The site on this NLP/P60 protein from Chlorobium poses a mixed chemical problem. Aromatic rings and a leucine offer greasy surface, but they lie among polar side chains, loop backbone and positive charges. A binder has to cover the nonpolar parts without depriving the polar groups of hydrogen-bond partners. All structures here are models, and the changes in binding are estimated from them, with no experimental test.

Target sequence: MQKFFVHVTQYFGTRYRSGGQTPAGFDCSGFVRFMFSKVFNMELPRSSREMAAIGNKIAKNELQPGDLVFFQTSGSRINHVGIFIGNDTFVHSSLTKGITEDQLKQNYYEKRFAGAVRLFDAYSGIKQKSAEIDSEPS

Starting binder sequence: SEKEKEMEKLRKELIAIFNKYFPKLKDPDIRSSVLFHYEKALSEIKEGKFTRKLLENFLKQMKEIEEEDKKLQQ

This is the structural model for those sequences.
Amino acid sequence: MQKFFVHVTQYFGTRYRSGGQTPAGFDCSGFVRFMFSKVFNMELPRSSREMAAIGNKIAKNELQPGDLVFFQTSGSRINHVGIFIGNDTFVHSSLTKGITEDQLKQNYYEKRFAGAVRLFDAYSGIKQKSAEIDSEPS
Amino acid sequence: SEKEKEMEKLRKELIAIFNKYFPKLKDPDIRSSVLFHYEKALSEIKEGKFTRKLLENFLKQMKEIEEEDKKLQQ
């Protein structure tokens, strides 16, 4: 997790690019996919909707750094994703600001929160190489 | 106030840019993403947090998004 935050700060301000998955420009899920591949060697699905369907569902009050947070416009399906980094804060690719931080308690995001998932336990390090989706038996 | 007049000017221009480019977009995922960011920009204007520079970035992005949408129609 410490390594993850170091990498995130390198990309602050990187421009938005629809379809983008590299430091030349990111869309919302492209940034998330890039970071998890680079830092955790995990290959995530391309879309925010697909990402919301994997991992363990996490309640808003149980968020931990590294969890994915999802949003939707009214009357729509999930259409935005970010990475929770603690202290009510998530990092995401903003169309006008590039890679930036925002707060979950900000009215816009609070009203549009659509769920969260945890893809792996940052403190245990299990399954980084062997699975693109956590399929570990309970 | 002067700030309120600037916000209303930015709002009118933002809406005009959206109305120009959004109907041209066909890819469902692109359209959904643009709606999210457009609603966020409108929210920022209401809160007095939007700027001329952010509007210019929005316009630049809409032009590029139209180009990307066209490539997906190939």

The binder is a 74-residue helical minibinder that meets the target with its second and third helices. Each step makes one swap in the best design so far and is judged against that design.

## Step 1: leucine at 58

With p.Phe58Leu, in the binder's third helix, computed binding goes down. Leucine still lies against target Leu95 and Thr96, as the ring does. However, binder His37 loses its hydrogen bond to the Leu95 backbone, and binder Asn57 no longer rests against Thr96. The larger ring may help hold these neighbors in register with the target loop. Phe58 stays.

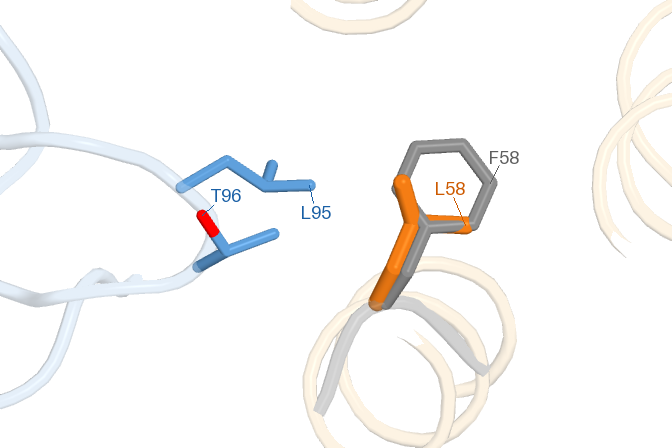
The p.Phe58Leu swap beside target Leu95 and Thr96, with the old side chain gray, the new one orange and target residues blue. Here and below, any dashes link polar atoms that lie close in one sampled model; a bond that most other predictions lack is treated as absent in the text.

## Step 2: threonine at 35

Predicted affinity is higher after p.Leu35Thr, in the second helix. Both side chains only graze target Thr73, so the contacts do not explain the gain. Thr35 is carried forward.

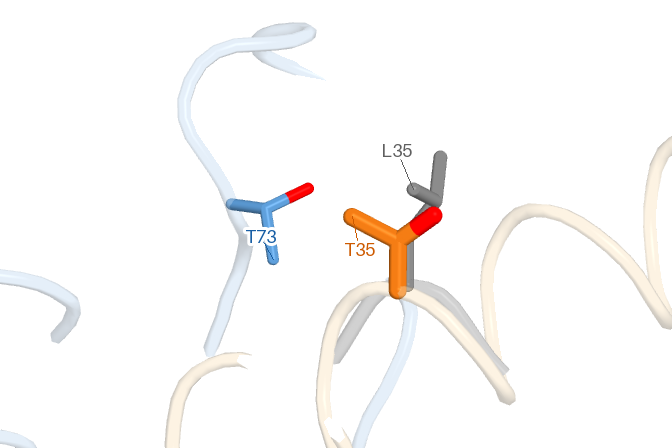
The p.Leu35Thr swap near target Thr73.

## Step 3: alanine at 36

The swap p.Phe36Ala sends computed binding sharply down. From the second helix, the phenylalanine nestles among target Phe71, Thr73, Asn79, His80, Tyr108 and Tyr109. Alanine keeps only the backbone hydrogen bond to Tyr108, and binder Glu39 also slips off that tyrosine. In this design, nothing appears to make up for the lost packing. Phe36 stays.

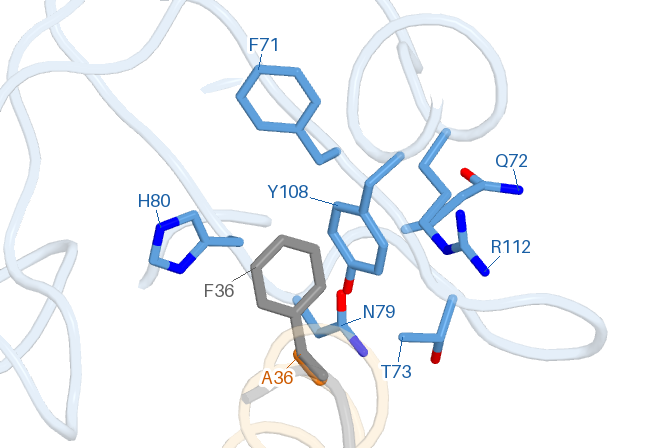
The p.Phe36Ala swap among target Phe71, Thr73, Asn79, His80 and Tyr108.

## Step 4: glutamate at 37

Next door, p.His37Glu gives a much lower predicted affinity. Histidine fits against target Tyr16, Ser94 and Leu95 and hydrogen-bonds to the Leu95 backbone. Glutamate retains only the Leu95 packing, and binder Ser33 loses its hydrogen bond to Tyr16. The spot seems to suit a flat ring that can donate a hydrogen bond, which a carboxylate cannot imitate. His37 stays.

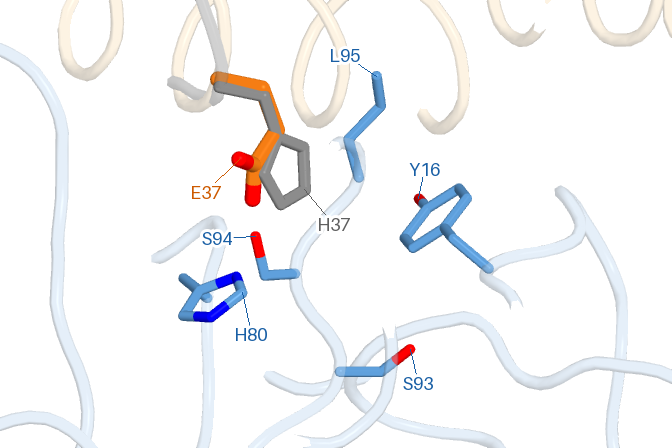
The p.His37Glu swap with target Tyr16, Ser94 and Leu95.

## Step 5: threonine at 37

Computed binding goes down steeply with p.His37Thr. The model cannot place this binder reliably, so there are no new contacts to interpret. Threonine is probably too short to reproduce the histidine's packing and its bond to the target backbone. The swap is dropped.

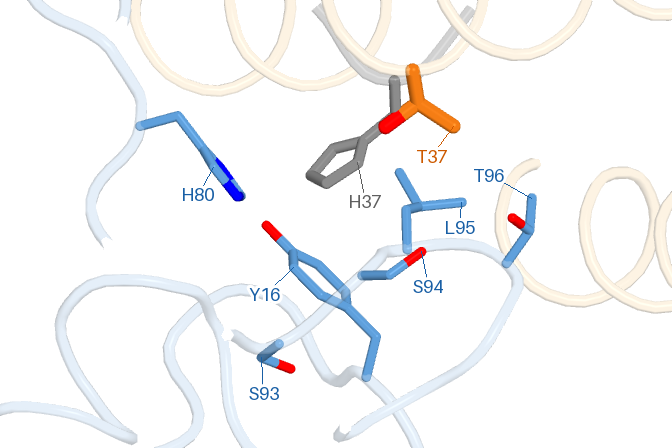
The p.His37Thr swap near target Tyr16, Ser94 and Leu95.

## Step 6: tyrosine at 36

For p.Phe36Tyr, predicted affinity is far lower. Tyrosine makes new hydrogen bonds to target His80 and Tyr109, but gives up packing against Phe71, Asn79 and Tyr109, while binder Glu39 leaves target Tyr108. Accommodating the hydroxyl may shift the ring at a cost those bonds do not repay. Phe36 remains.

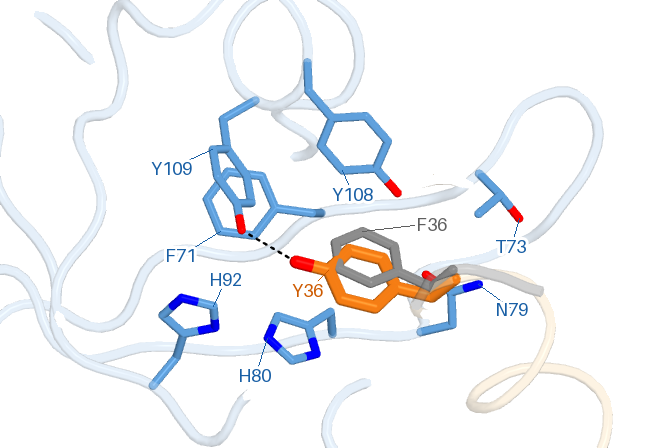
The p.Phe36Tyr swap among target Phe71, His80, Tyr108 and Tyr109.

## Step 7: glutamate at 36

With p.Phe36Glu, computed binding goes down a long way. No dependable bound arrangement emerges, so any explanation is tentative. Burying a charge in the ring's largely aromatic surroundings would be expected to cost a good deal. The swap is discarded.

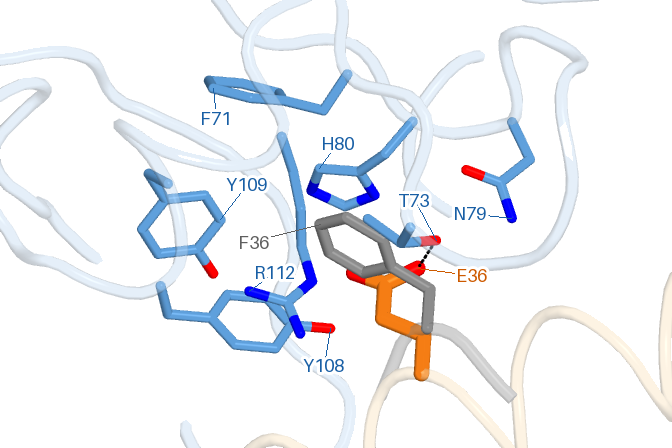
The p.Phe36Glu swap near target Phe71, His80, Tyr108 and Tyr109.

## Step 8: tyrosine at 35

The swap p.Thr35Tyr leaves predicted affinity about the same. Tyrosine leans on target Thr73, which threonine only brushes here, yet the added contact brings no clear benefit. Size alone evidently does not decide this position. Thr35 stays.

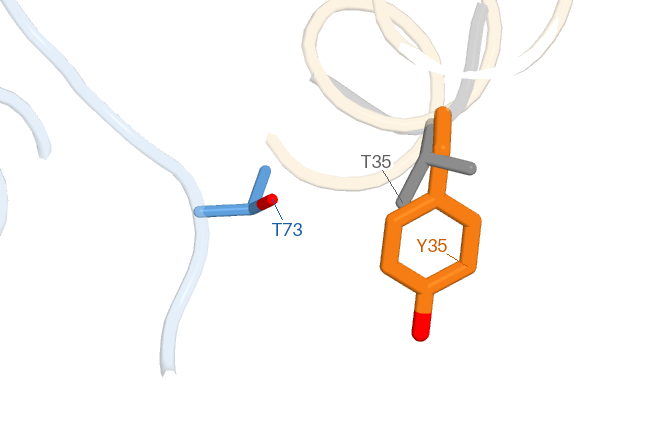
The p.Thr35Tyr swap beside target Thr73.

## Step 9: isoleucine at 36

Predicted affinity is much lower with p.Phe36Ile. Isoleucine keeps most of the ring's neighbors and adds target Gln72, but loses Tyr109. So modest a change in contacts does not fully explain the drop; a branched side chain may simply fit less well than a flat ring. Phe36 is retained.

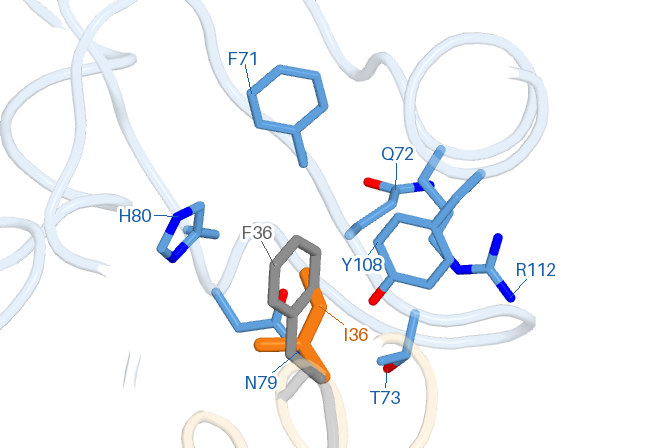
The p.Phe36Ile swap among target Phe71, Gln72, Thr73, His80 and Tyr108.

## Step 10: histidine at 68

Near the end of the third helix, p.Glu68His makes computed binding go up. Glutamate hardly reaches target Ser18, whereas histidine settles against it and hydrogen-bonds to its side chain and backbone. An imidazole offers both a packing face and polar nitrogens, which plausibly suits this small loop residue. His68 joins Thr35 in the best design so far.

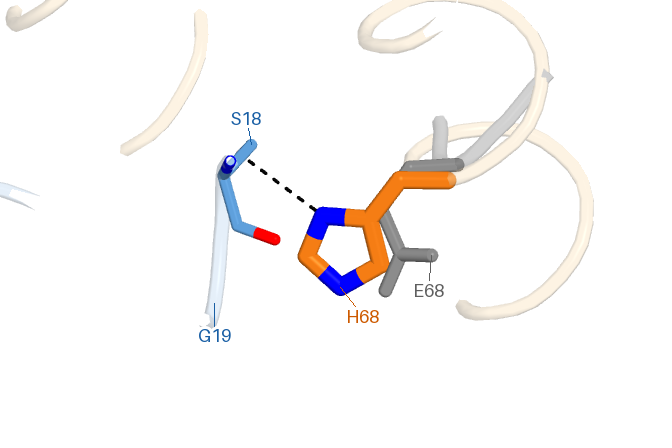
The p.Glu68His swap beside target Ser18 and Gly19.

## Step 11: phenylalanine at 44

Predicted affinity is lower after p.Glu44Phe, in the second helix. Glutamate forms a salt bridge with target Lys97, while the ring merely skims Lys97 and Gln106. The swap apparently trades a useful charge pair for very little packing. Glu44 stays.

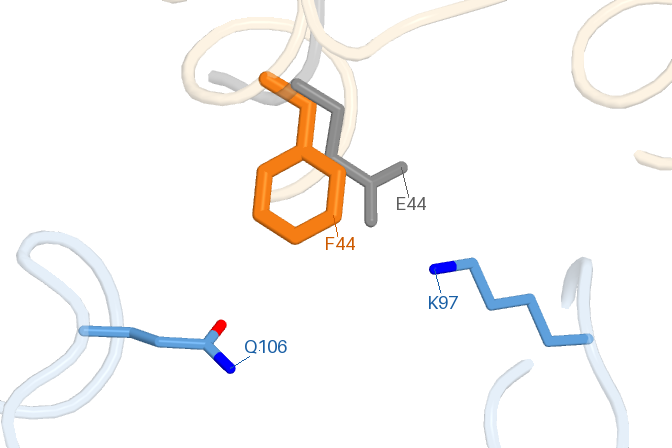
The p.Glu44Phe swap near target Lys97 and Gln106.

## Step 12: asparagine at 61

Computed binding is essentially unchanged by p.Gln61Asn, in the third helix. Glutamine touches target Tyr16 and Leu95 and hydrogen-bonds to the Tyr16 backbone. The shorter amide lets go of Tyr16 and bonds to the backbone of Leu95 instead, still resting against that residue. The exchange looks roughly even, and Gln61 is kept.

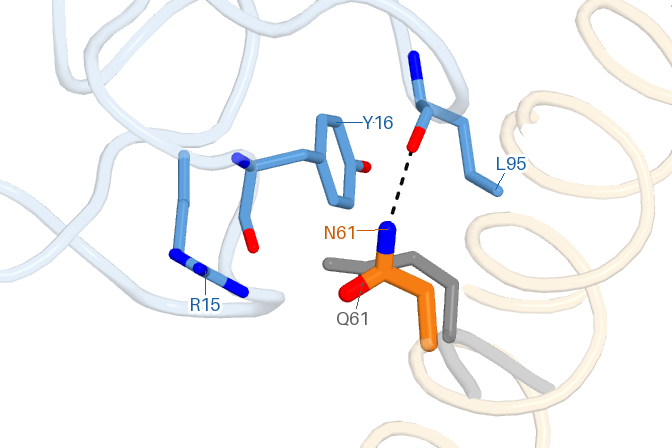
The p.Gln61Asn swap with target Arg15, Tyr16 and Leu95.

## Step 13: glutamate at 29

With p.Asp29Glu, in the second helix, predicted affinity holds about level. The longer acid keeps the salt bridge to target Arg49 and also reaches Arg77. Water may screen these charges enough that the added pairing is worth little. Asp29 stays.

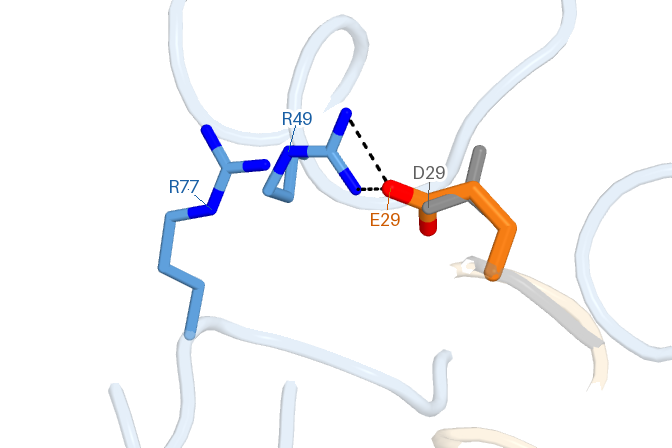
The p.Asp29Glu swap near target Arg49 and Arg77.

## Step 14: alanine at 40

Computed binding goes up with p.Lys40Ala, in the second helix. Lysine hydrogen-bonds to target Gln106 and lies along Tyr108 and Tyr109; alanine touches only Tyr108. Meanwhile binder Glu39 gains a hydrogen bond to Tyr108, though binder Glu44 comes near the like charge of target Asp102. Removing a long, charged side chain may let the helix sit more comfortably against the tyrosine. Ala40 is carried forward with Thr35 and His68.

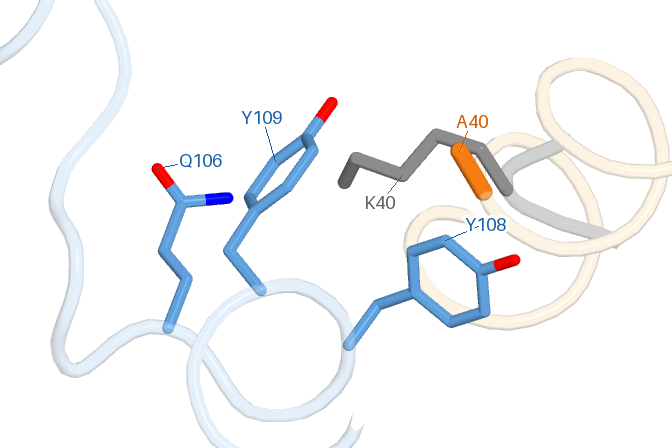
The p.Lys40Ala swap beside target Gln106, Tyr108 and Tyr109.

## Step 15: proline at 44

The swap p.Glu44Pro makes predicted affinity far lower. Proline finds no lasting partner on the target: the Lys97 salt bridge goes, along with the unfavorable approach to Asp102. Binder Glu39 also loses its bond to target Tyr108. Lacking a backbone NH, proline probably distorts the helix too, which would explain a larger loss than with phenylalanine. Glu44 remains.

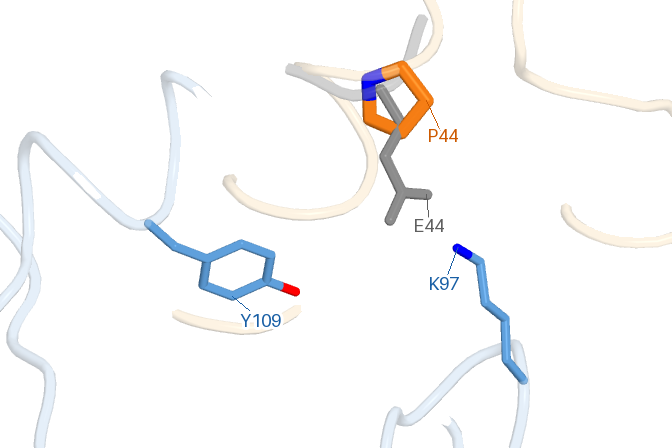
The p.Glu44Pro swap near target Lys97 and Tyr109.

## Step 16: glutamate at 61

For p.Gln61Glu, computed binding shows no real change. Glutamate stays against target Leu95 and exchanges the Tyr16 contacts for a salt bridge with Arg15, but binder Lys60 now sits near that same positive arginine. Gains and losses seem to cancel, so Gln61 stays.

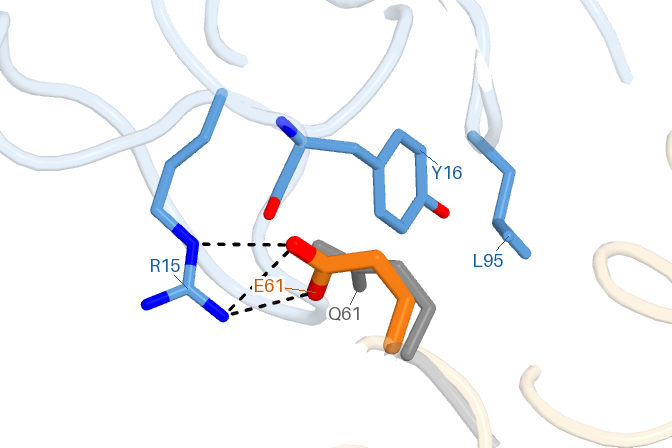
The p.Gln61Glu swap with target Arg15, Tyr16 and Leu95.

## Step 17: serine at 29

Predicted affinity is about the same with p.Asp29Ser. Serine gives up the salt bridge to target Arg49 and makes no consistent contact in its place. Taken with the glutamate result, this suggests that charge pairing here contributes little. Asp29 is kept.

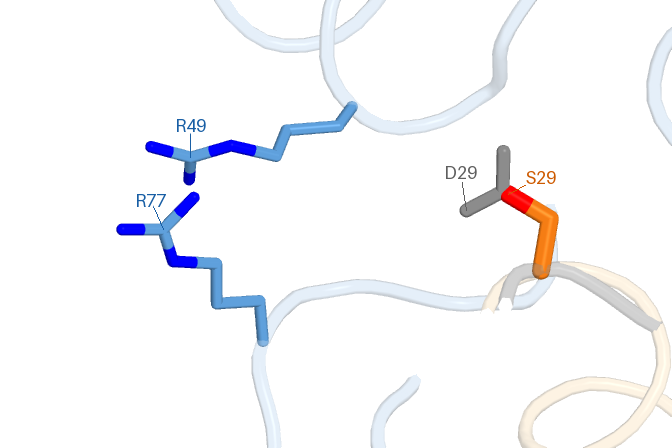
The p.Asp29Ser swap near target Arg49 and Arg77.

## Step 18: serine at 36

With p.Phe36Ser, computed binding stays roughly level. The ring's packing disappears, but serine keeps the backbone hydrogen bond to target Tyr108 and adds one through its hydroxyl, while binder Ser43 bonds to the Tyr108 backbone. The binder loses the Asp29 salt bridge to Arg49 and the Glu39 bond to Tyr108.

These contacts do not readily explain why serine fares so differently from alanine. The new polar bonds may compensate, but this design also carries Ala40 and His68, absent during the earlier swaps at 36, so the effects of side chain and background cannot be separated. Phe36 stays.

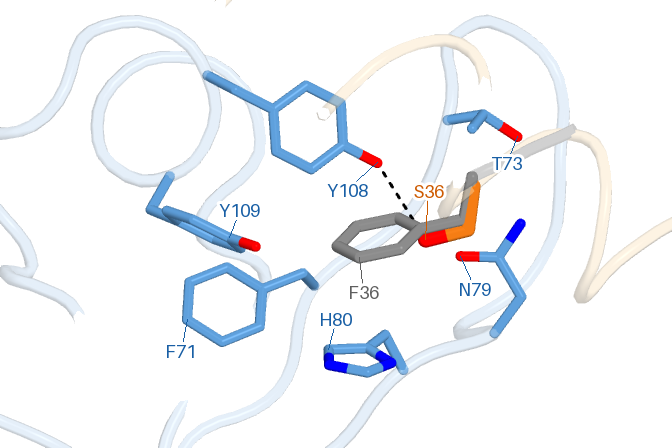
The p.Phe36Ser swap among target Phe71, His80, Tyr108 and Tyr109.

## The resulting design

The best design overall combines p.Leu35Thr, p.Glu68His and p.Lys40Ala. Its predicted affinity is much higher than that of the starting binder, and its interface is modeled with confidence.

Final binder sequence: SEKEKEMEKLRKELIAIFNKYFPKLKDPDIRSSVTFHYEAALSEIKEGKFTRKLLENFLKQMKEIEEHDKKLQQ

In this model, binder Thr35 rests against target Thr73, Ser43 joins Glu39 and Ala40 against target Tyr108, and Glu47 hydrogen-bonds to target Asn107. His68 still touches target Ser18, but the hydrogen bonds seen in step 10 are absent, so they deserve less trust than the packing.

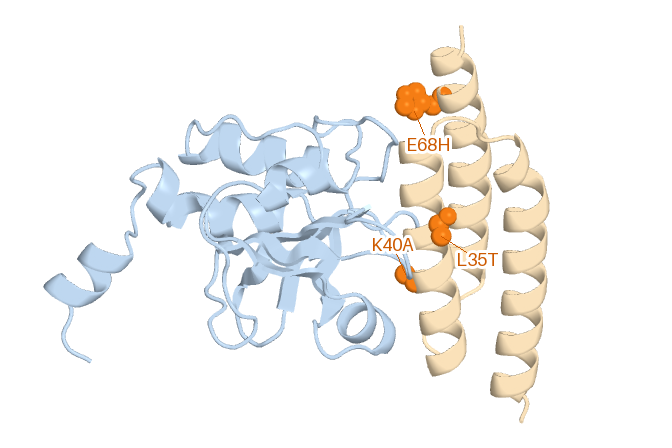
The whole final complex, with the target pale blue, the binder pale orange and side chains that differ from the start as orange spheres.

## What this target wants

The predictions favor an interface built around binder positions 36 and 37. Histidine at 37 offers a ring and a hydrogen-bond donor to target Tyr16, Ser94 and Leu95; glutamate and threonine are poor replacements. Phenylalanine is the best-supported choice at 36, facing the target's aromatic cluster. Alanine, tyrosine, glutamate and isoleucine are to be avoided there, although serine's tolerance in the later background shows that the ring is not always required.

Around this center, the models prefer phenylalanine to leucine at 58 against the target's Leu95 loop, an acid at 44 for target Lys97, alanine over lysine at 40 beside target Tyr108, and histidine at 68 for target Ser18. Threonine or tyrosine serves at 35, while 29 and 61 accept each polar alternative tried. Proline at 44 is strongly disfavored, and an extra hydrogen bond or salt bridge is no guarantee of higher predicted affinity.